# Covering a Greasy Strand Surface with a Small Helical Binder

The target is succinyl-CoA:3-ketoacid-coenzyme A transferase, an enzyme that helps cells use ketone bodies as fuel. The surface covered by the binder is a patch of neighboring strands, rich in greasy side chains and edged with charged ones. The binder is a 67-residue bundle of three helices, of which the first and third face the target. Every structure and outcome below is a prediction model's reading of the interface, not a laboratory measurement.

Target sequence: MIRGSHMDITVLGALQCSQFGDLANWMIPGKLVKGMGGAMDLVSAPGARVIVVMEHVSKGGEPKILSSCDLPLTGKGVISRIITDMAVFDVNTQQGLTLIEVRSDLSVDDIKKATAAPFRVSEHLKPMGQAPLNQ

Starting design: QNLTDFQVLIRGVKLVQYIEFYGAPYDRRVVNRYIRRLRRIIRYARSEGYKEVARFLKSQLEAILAQ

Structure prediction before any mutation:
Amino acid sequence: MIRGSHMDITVLGALQCSQFGDLANWMIPGKLVKGMGGAMDLVSAPGARVIVVMEHVSKGGEPKILSSCDLPLTGKGVISRIITDMAVFDVNTQQGLTLIEVRSDLSVDDIKKATAAPFRVSEHLKPMGQAPLNQ
Amino acid sequence: QNLTDFQVLIRGVKLVQYIEFYGAPYDRRVVNRYIRRLRRIIRYARSEGYKEVARFLKSQLEAILAQ
Repeated sequence: MIRGSHMDITVLGALQCSQFGDLANWMIPGKLVKGMGGAMDLVSAPGARVIVVMEHVSKGGEPKILSSCDLPLTGKGVISRIITDMAVFDVNTQQGLTLIEVRSDLSVDDIKKATAAPFRVSEHLKPMGQAPLNQ
Repeated sequence: QNLTDFQVLIRGVKLVQYIEFYGAPYDRRVVNRYIRRLRRIIRYARSEGYKEVARFLKSQLEAILAQ
């Protein structure tokens, strides 16, 4: 199917993400750990983009974006973008993270404090999740 | 922006993952509740500019409705 490649995105939650796009997603109960071959086959498909949507920090206050995951991986080097309640990162599996958007009430330093991985800051850094225009 | 509203987005993604792995439930009342929740989350994602996420969630909703 030629026309599906540009529209093939997968959006997943995660327990942890690494700076190089590793995904640990154990919050899906029981069968989904075993179903990794089924649903996770979508994250391995050619041309697919994997976007993670998650809280930046766990309920226990621990960072979820790490230099390396310490939970079993659902996918290695599969994430292309991480969207949190604080920020948006592009992920390069060899170069690491680039911060591209920050919540308007937060600074880059706030993101550094909440992130347990190094990241570059985009030269085109902009506010995340802004309403487009007055409507 | 509202932190509570972002939590709604996260829950929508988790819900879609759950349905994808376990299948849609047979109970129509449960299915209708999922559909209503997904529609609300899709509207939220669009209003906040998360167009790729909204598009993904809509495609999953359409798959549920086709069952």

In the starting model, helix 1 of the binder laid Phe6, Leu9, Ile10 and Val13 along the target's Val53, Met54, Ile83 and Val11. Helix 3 set Phe56 against the target's Ile9, Thr10 and Val11, and Tyr50 against its Ile83. Polar contacts lay among these: binder Gln7 bonded to target Glu55, and binder Glu52 paired with target Arg49. Each trial changed one or two binder residues in the working design, the best found so far.

1. The first trial put leucine in place of Phe6 and tyrosine in place of Gln17, both on helix 1. Phe6 had packed against the target's Val53, Ile83, Thr84 and Asp85; Gln17 had touched Leu12 and hydrogen-bonded to the backbone of Gly13. The predicted affinity conferred by the pair trailed far behind that of the working design, which stayed unchanged. Neither new side chain was placed with confidence. The likely cost was lost aromatic surface at 6, a lost hydrogen bond at 17, or both.

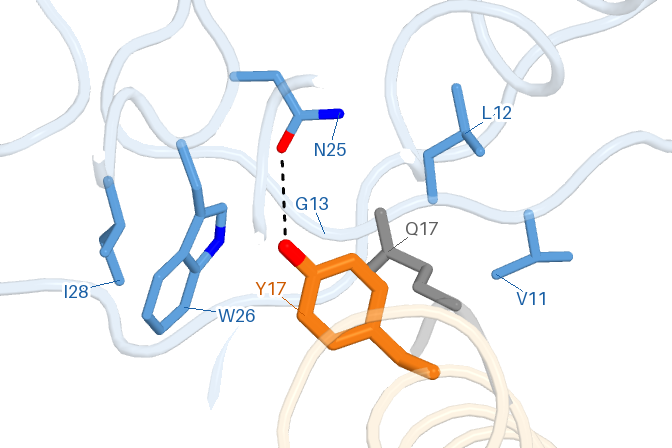
Tyrosine in place of Gln17 on the binder (old side chain gray, new one orange), with target residues including Leu12 and Gly13 in blue. Throughout, dashed lines are the polar contacts of just the one model drawn; the text goes by what most predictions agree on, which may be fewer bonds.

2. The next trial returned to Phe6, this time with arginine, and put proline in place of Leu9, which had packed on the target's Val53. Status of the two edits: predicted affinity much diminished versus the working design, which was kept. No reliable placement emerged for either residue. Arginine brings charge to a largely greasy contact, and proline tends to disrupt a helix; either could have done the harm.

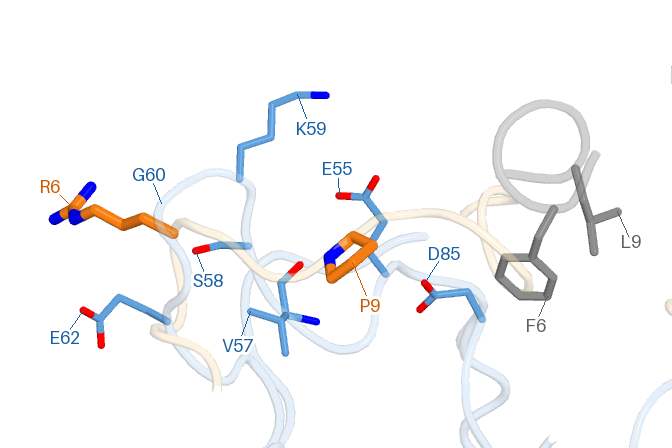
Arginine in place of Phe6 and proline in place of Leu9, laid onto the earlier design's pose, with target residues including Glu55 and Asp85.

3. Leucine in place of Phe6 was tried again, now beside tryptophan in place of Tyr22, a helix 1 residue with no steady contact to the target. With these two edits in the binder, predicted affinity for the target fell, and the working design stood. Again neither side chain settled into a trustworthy position. Leucine is greasy but smaller than phenylalanine and has no ring, which may matter here, although each test of it had come with a partner.

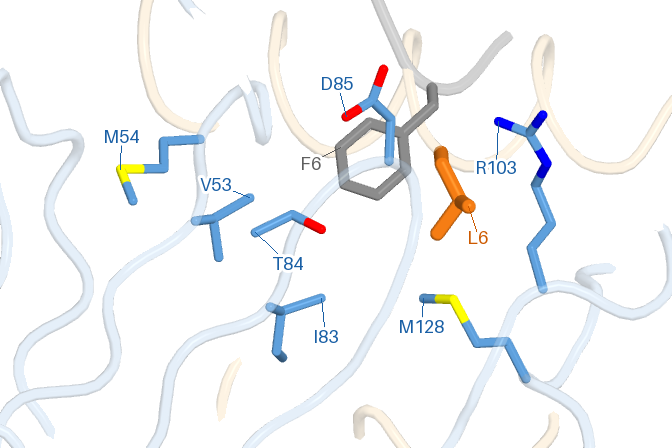
Leucine in place of Phe6, with target residues including Val53, Ile83, Thr84 and Asp85.

4. One edit was made on helix 3: glutamine in place of Phe56, whose ring had rested on the target's Ile9, Thr10 and Val11. The predicted affinity conferred by glutamine trailed that of the working design, so Phe56 remained. The new side chain could not be placed with confidence. With no second edit to share the blame, the loss points to position 56, where a polar amide probably suits the greasy strand poorly.

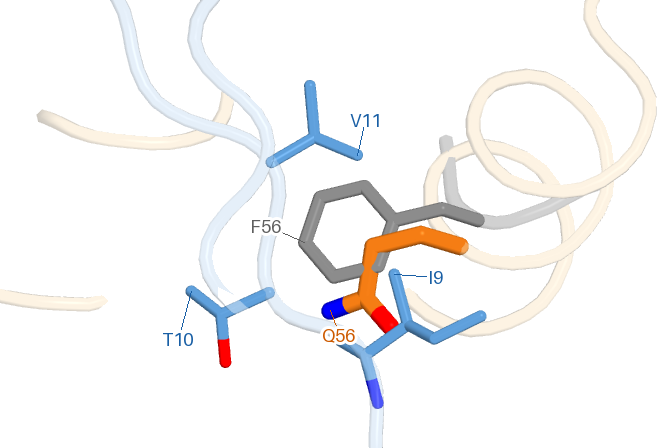
Glutamine in place of Phe56, with the target's Ile9, Thr10 and Val11.

5. Two neighbors near the end of helix 1 were edited together: serine in place of Phe21, which had packed on the target's Ile28, and asparagine in place of Tyr22, which had no steady contact. Status of the pair: predicted affinity about level with the working design, which was retained. Ser21 only grazed the target's Lys34 and Gly35, and Asn22 only grazed Lys34. Phe21 had perhaps contributed little through its one contact.

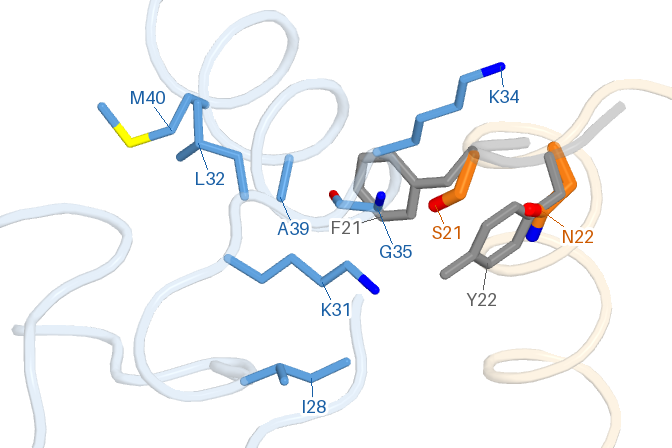
Serine in place of Phe21 and asparagine in place of Tyr22, with target residues including Ile28, Lys34 and Gly35.

6. Phenylalanine in place of Leu9 was a single edit. Leu9 had packed on the target's Val53. With phenylalanine in the binder, predicted affinity for the target fell, and Leu9 was kept. The new ring had no dependable position. It is also greasy, so its greater bulk is the likelier problem.

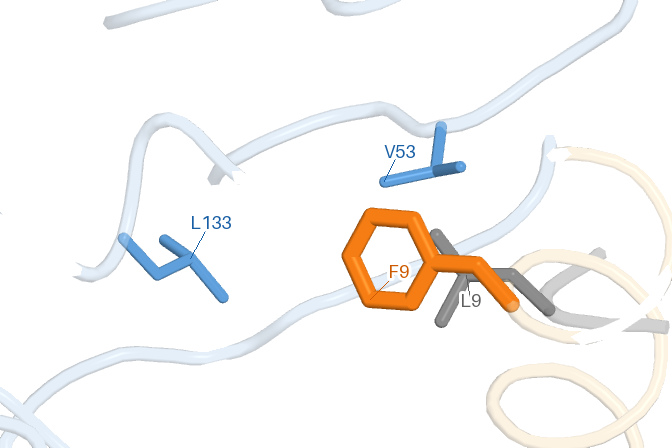
Phenylalanine in place of Leu9, with the target's Val53 and Leu133.

7. This trial joined arginine in place of Tyr18, which made no steady contact from helix 1, to leucine in place of Glu48, which had only brushed the target's Gly129 and Gln130 from helix 3. The predicted affinity conferred by the two edits exceeded that of the working design, and both were carried forward. Arg18 still had no steady contact, while Leu48 packed on Gly129 and binder Tyr50 gained a hydrogen bond to target Glu101. These contacts may explain the gain, but the edits' shares cannot be separated.

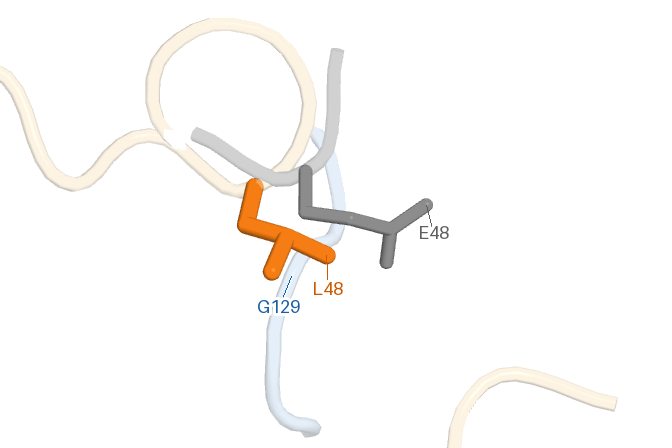
Leucine in place of Glu48, with the target's Gly129.

8. Serine in place of Thr4, a loop residue without steady contact, accompanied lysine in place of Ile10, which had packed on the target's Met54 and Glu55. Status of the pair: predicted affinity far below that of the working design, which was kept. Lys10 formed a salt bridge with Glu55, and Phe6 gained Met54 and Glu55 but lost Ile83. Tyr50 also lost its hydrogen bond to Glu101, a possible reason for the drop.

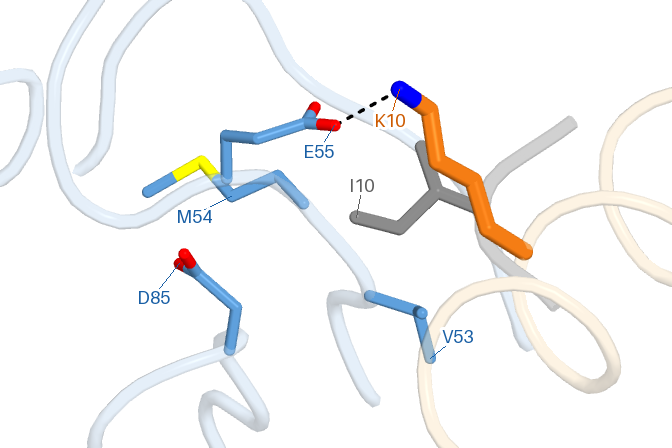
Lysine in place of Ile10, with the target's Val53, Met54, Glu55 and Asp85.

9. Glutamate in place of Arg46, a loop residue with no steady contact, was combined with aspartate in place of Leu48, which had packed on the target's Gly129. With both in the binder, predicted affinity for the target fell, and neither was kept. Glu46 found no steady contact, and Asp48 merely brushed Gly129 and Gln130. Tyr50 lost Val88 and its bond to Glu101, which may account for the result without showing which edit was responsible.

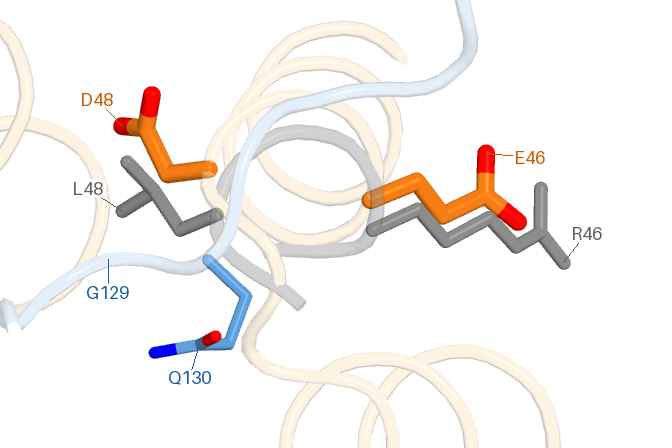
Glutamate in place of Arg46 and aspartate in place of Leu48, with the target's Gly129 and Gln130.

10. Tyrosine in place of Phe56 was tried alone. In the working design, Phe56 packed on the target's Thr10 and Val11. The predicted affinity conferred by tyrosine roughly equaled that of the working design, which stayed as it was. Tyr56 kept both contacts and added Met7, while binder Leu3 lost Asp85. Tyrosine retains an aromatic ring, which probably explains why it was tolerated.

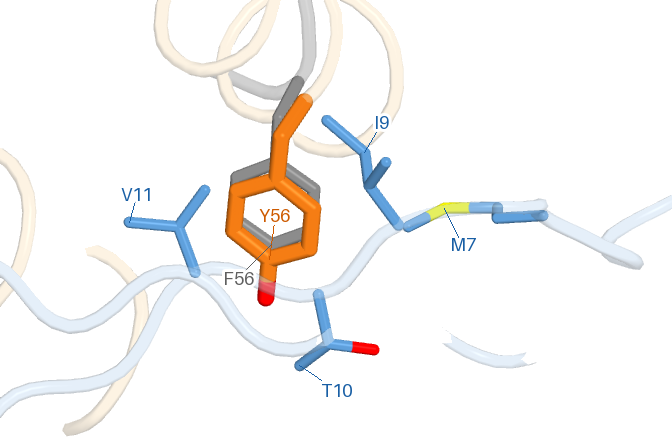
Tyrosine in place of Phe56, with the target's Met7, Ile9, Thr10 and Val11.

11. Leucine in place of Tyr22 was another single edit. Tyr22 had lightly touched the target's Lys31 and Lys34. Status of the edit: predicted affinity diminished versus the working design, and Tyr22 stayed. Leu22 made no steady contact. Elsewhere Ile10 gained Val53, but Leu9 lost it, Gln17 lost Leu12 and Leu48 lost Gly129. Those scattered losses fit the decline, though the contacts do not show how position 22 caused them.

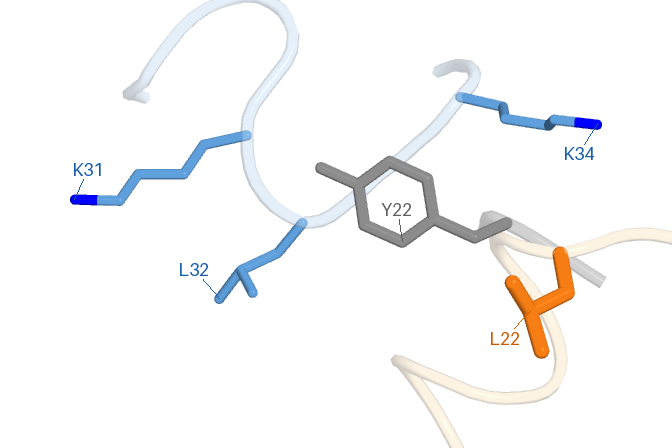
Leucine in place of Tyr22, with the target's Lys31, Leu32 and Lys34.

12. Glycine in place of Ile10 was paired with tyrosine in place of Phe21. Ile10 had packed on the target's Met54 and Glu55, and Phe21 on Leu32, Met36 and Ala39. With both edits in the binder, predicted affinity for the target fell, and the working design held its place. Gly10 barely reached Val53, and Tyr21 kept only Leu32. Glycine has no side chain with which to pack, a probable part of the loss.

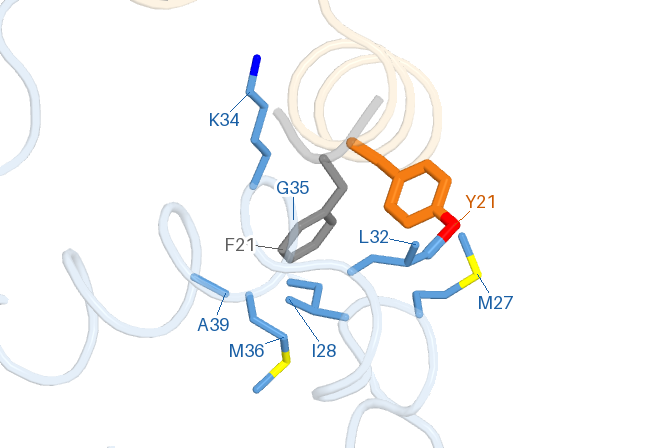
Tyrosine in place of Phe21, with target residues including Leu32, Met36 and Ala39.

13. Leucine in place of Tyr22 came back, joined by alanine in place of Leu38 on helix 2. Tyr22 had grazed the target's Lys31 and Lys34; Leu38 had no steady contact. The predicted affinity conferred by the pair exceeded that of the working design, and both edits were carried forward. Neither new residue made a steady contact, so the interface does not explain the gain. Leucine at 22 had done worse alone, which suggests that Ala38, or the combination, mattered.

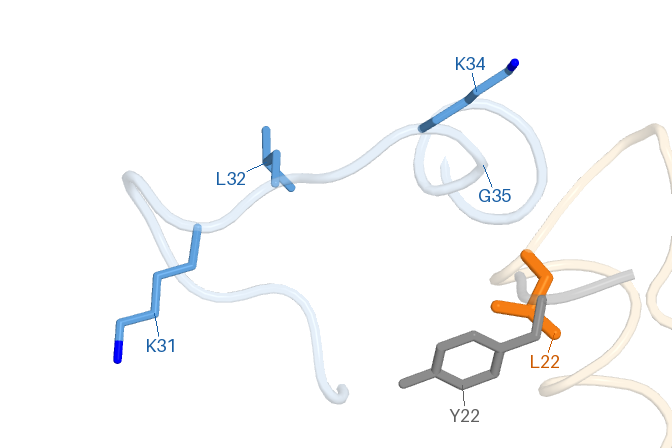
Leucine in place of Tyr22, with the target's Lys31, Leu32, Lys34 and Gly35.

14. On helix 3, lysine in place of Glu52 was combined with phenylalanine in place of Arg55. Glu52 had paired with the target's Arg49 and packed on Ile51; Arg55 had no steady contact. Status of the pair: predicted affinity far below that of the working design, which was retained. The binder took a different pose, in which Lys52 only skimmed the target's Leu133 and Asn134 and Phe55 touched nothing steadily. Reversing the charge at 52 gave up the attraction to arginine, a plausible contributor.

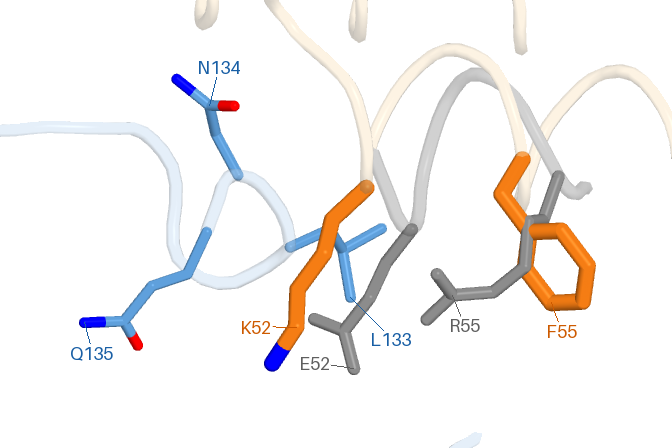
Lysine in place of Glu52 and phenylalanine in place of Arg55, the old binder laid onto the new pose, with the target's Leu133, Asn134 and Gln135.

15. Arginine in place of Val13 was joined by lysine in place of Tyr50. Val13 had packed on the target's Val11, Leu12 and Val53; Tyr50 had packed on Ile83 and Val88 and bonded to Glu101. With these edits in the binder, predicted affinity for the target fell steeply, and neither was kept. Neither side chain was placed reliably. Two charged residues had replaced greasy or aromatic surface, which probably weakened the packing.

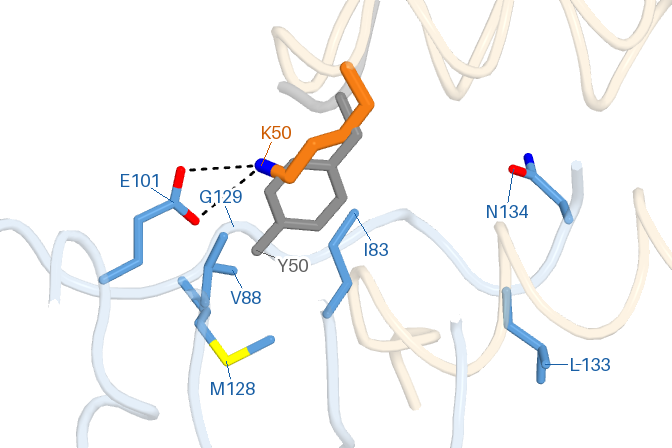
Lysine in place of Tyr50, with target residues including Ile83, Val88 and Glu101.

16. Aspartate in place of Leu48 was now tried alone. Leu48 had only brushed the target's Gly129 and Ala131. The predicted affinity conferred by aspartate exceeded that of the working design, and it was carried forward. The pose shifted: Asp48 formed a salt bridge with Lys126, and its backbone hydrogen-bonded to Glu101, despite the like charge nearby. Phe6 exchanged Ile83 for Met54 and Glu55, Ile10 exchanged Glu55 for Val53, and Leu9 lost Val53. The pairing with lysine is the likeliest benefit.

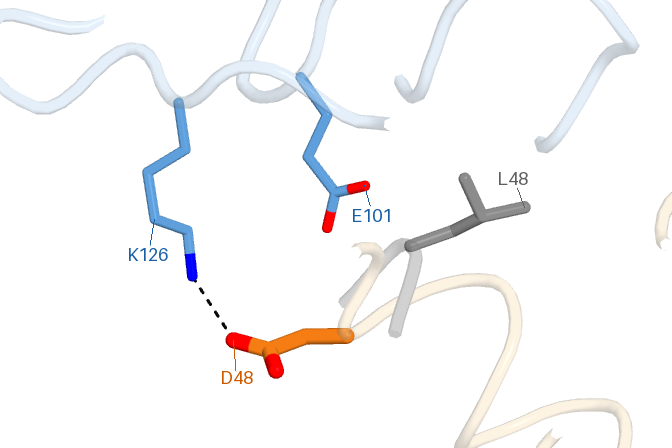
Aspartate in place of Leu48, the old binder laid onto the new pose, with the target's Glu101 and Lys126.

17. Threonine in place of Leu22, which had grazed the target's Gly35, was combined with tyrosine in place of Phe56, which had packed on Ile9, Thr10 and Val11. Status of the pair: predicted affinity about the same as the working design's, which was kept. Thr22 had no steady contact; Tyr56 held Ile9 and Val11, while binder Val53 lost Val11. The retained ring again offers a reasonable explanation.

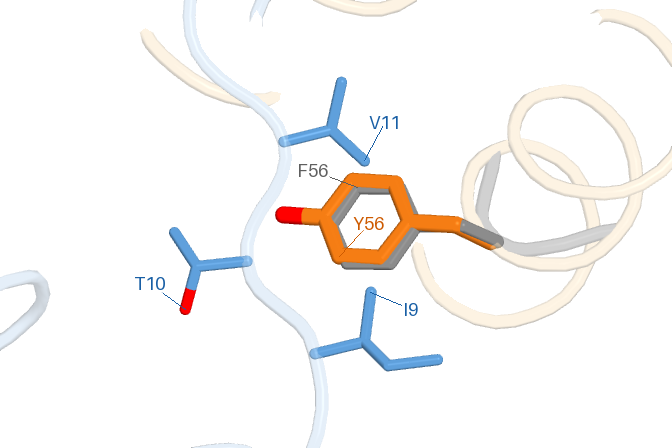
Tyrosine in place of Phe56, with the target's Ile9, Thr10 and Val11.

18. Lysine in place of Ile10 was tested without a partner. Ile10 had packed on the target's Val53 and Met54. With lysine in the binder, predicted affinity for the target roughly held, and the working design was unchanged. Lys10 formed a salt bridge with Glu55; Phe56 gained Ile2 but lost Thr10, and binder Val53 lost Val11. The new charge pair may have offset the lost packing.

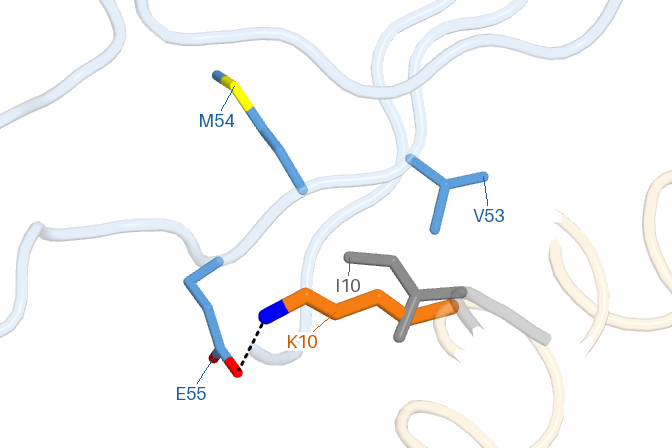
Lysine in place of Ile10, with the target's Val53, Met54 and Glu55.

The overall best was therefore the design from trial 16, with Arg18, Leu22, Ala38 and Asp48. It was predicted to bind far better than the start.

Final design: QNLTDFQVLIRGVKLVQRIEFLGAPYDRRVVNRYIRRARRIIRYARSDGYKEVARFLKSQLEAILAQ

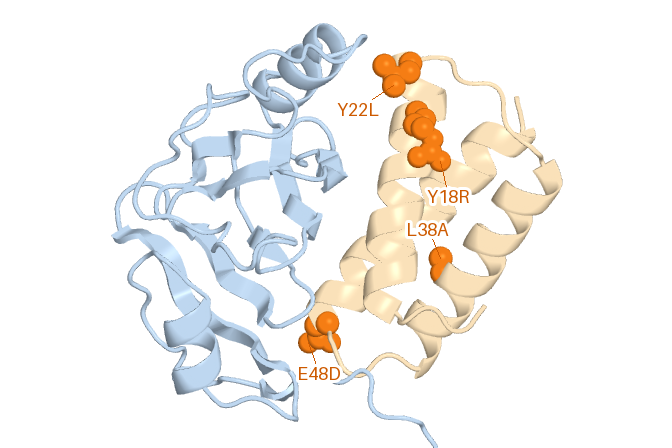
The whole final complex, target pale blue and binder pale orange, with the side chains that differ from the start as orange spheres.

What does this target want from a binder? The predictions favor a greasy face on helix 1, with Phe6, Ile10 and Val13 lying over the target's Val53, Met54, Val11 and Leu12. At 6, leucine and arginine both accompanied losses, though never alone. At 9, phenylalanine alone was worse than leucine. Position 10 is less strict: lysine held its own once by pairing with Glu55, but fell far behind in an earlier pairing, and glycine also appeared in a losing pair.

On helix 3, position 56 needs an aromatic ring against Ile9, Thr10 and Val11; tyrosine served about as well as phenylalanine, and glutamine did not. Tyr50 packs on Ile83 and Met128 and bonds to the backbone of Thr84. Glu52 suits the target's arginine, now Arg81. Losing either residue coincided with a steep drop, but always alongside another edit.

Near the target's Glu101 and Lys126, the final model favors Asp48 to pair with the lysine, while Ser47 bonds to Glu101. Aspartate failed earlier beside Glu46, so extra acid at 46 is a risk, though not a proven fault. Positions 18, 22 and 38 make little or no steady contact, and their benefits remain unexplained. The predictions caution most against putting charge or polarity into the greasy core without a partner on the target, and against proline within helix 1.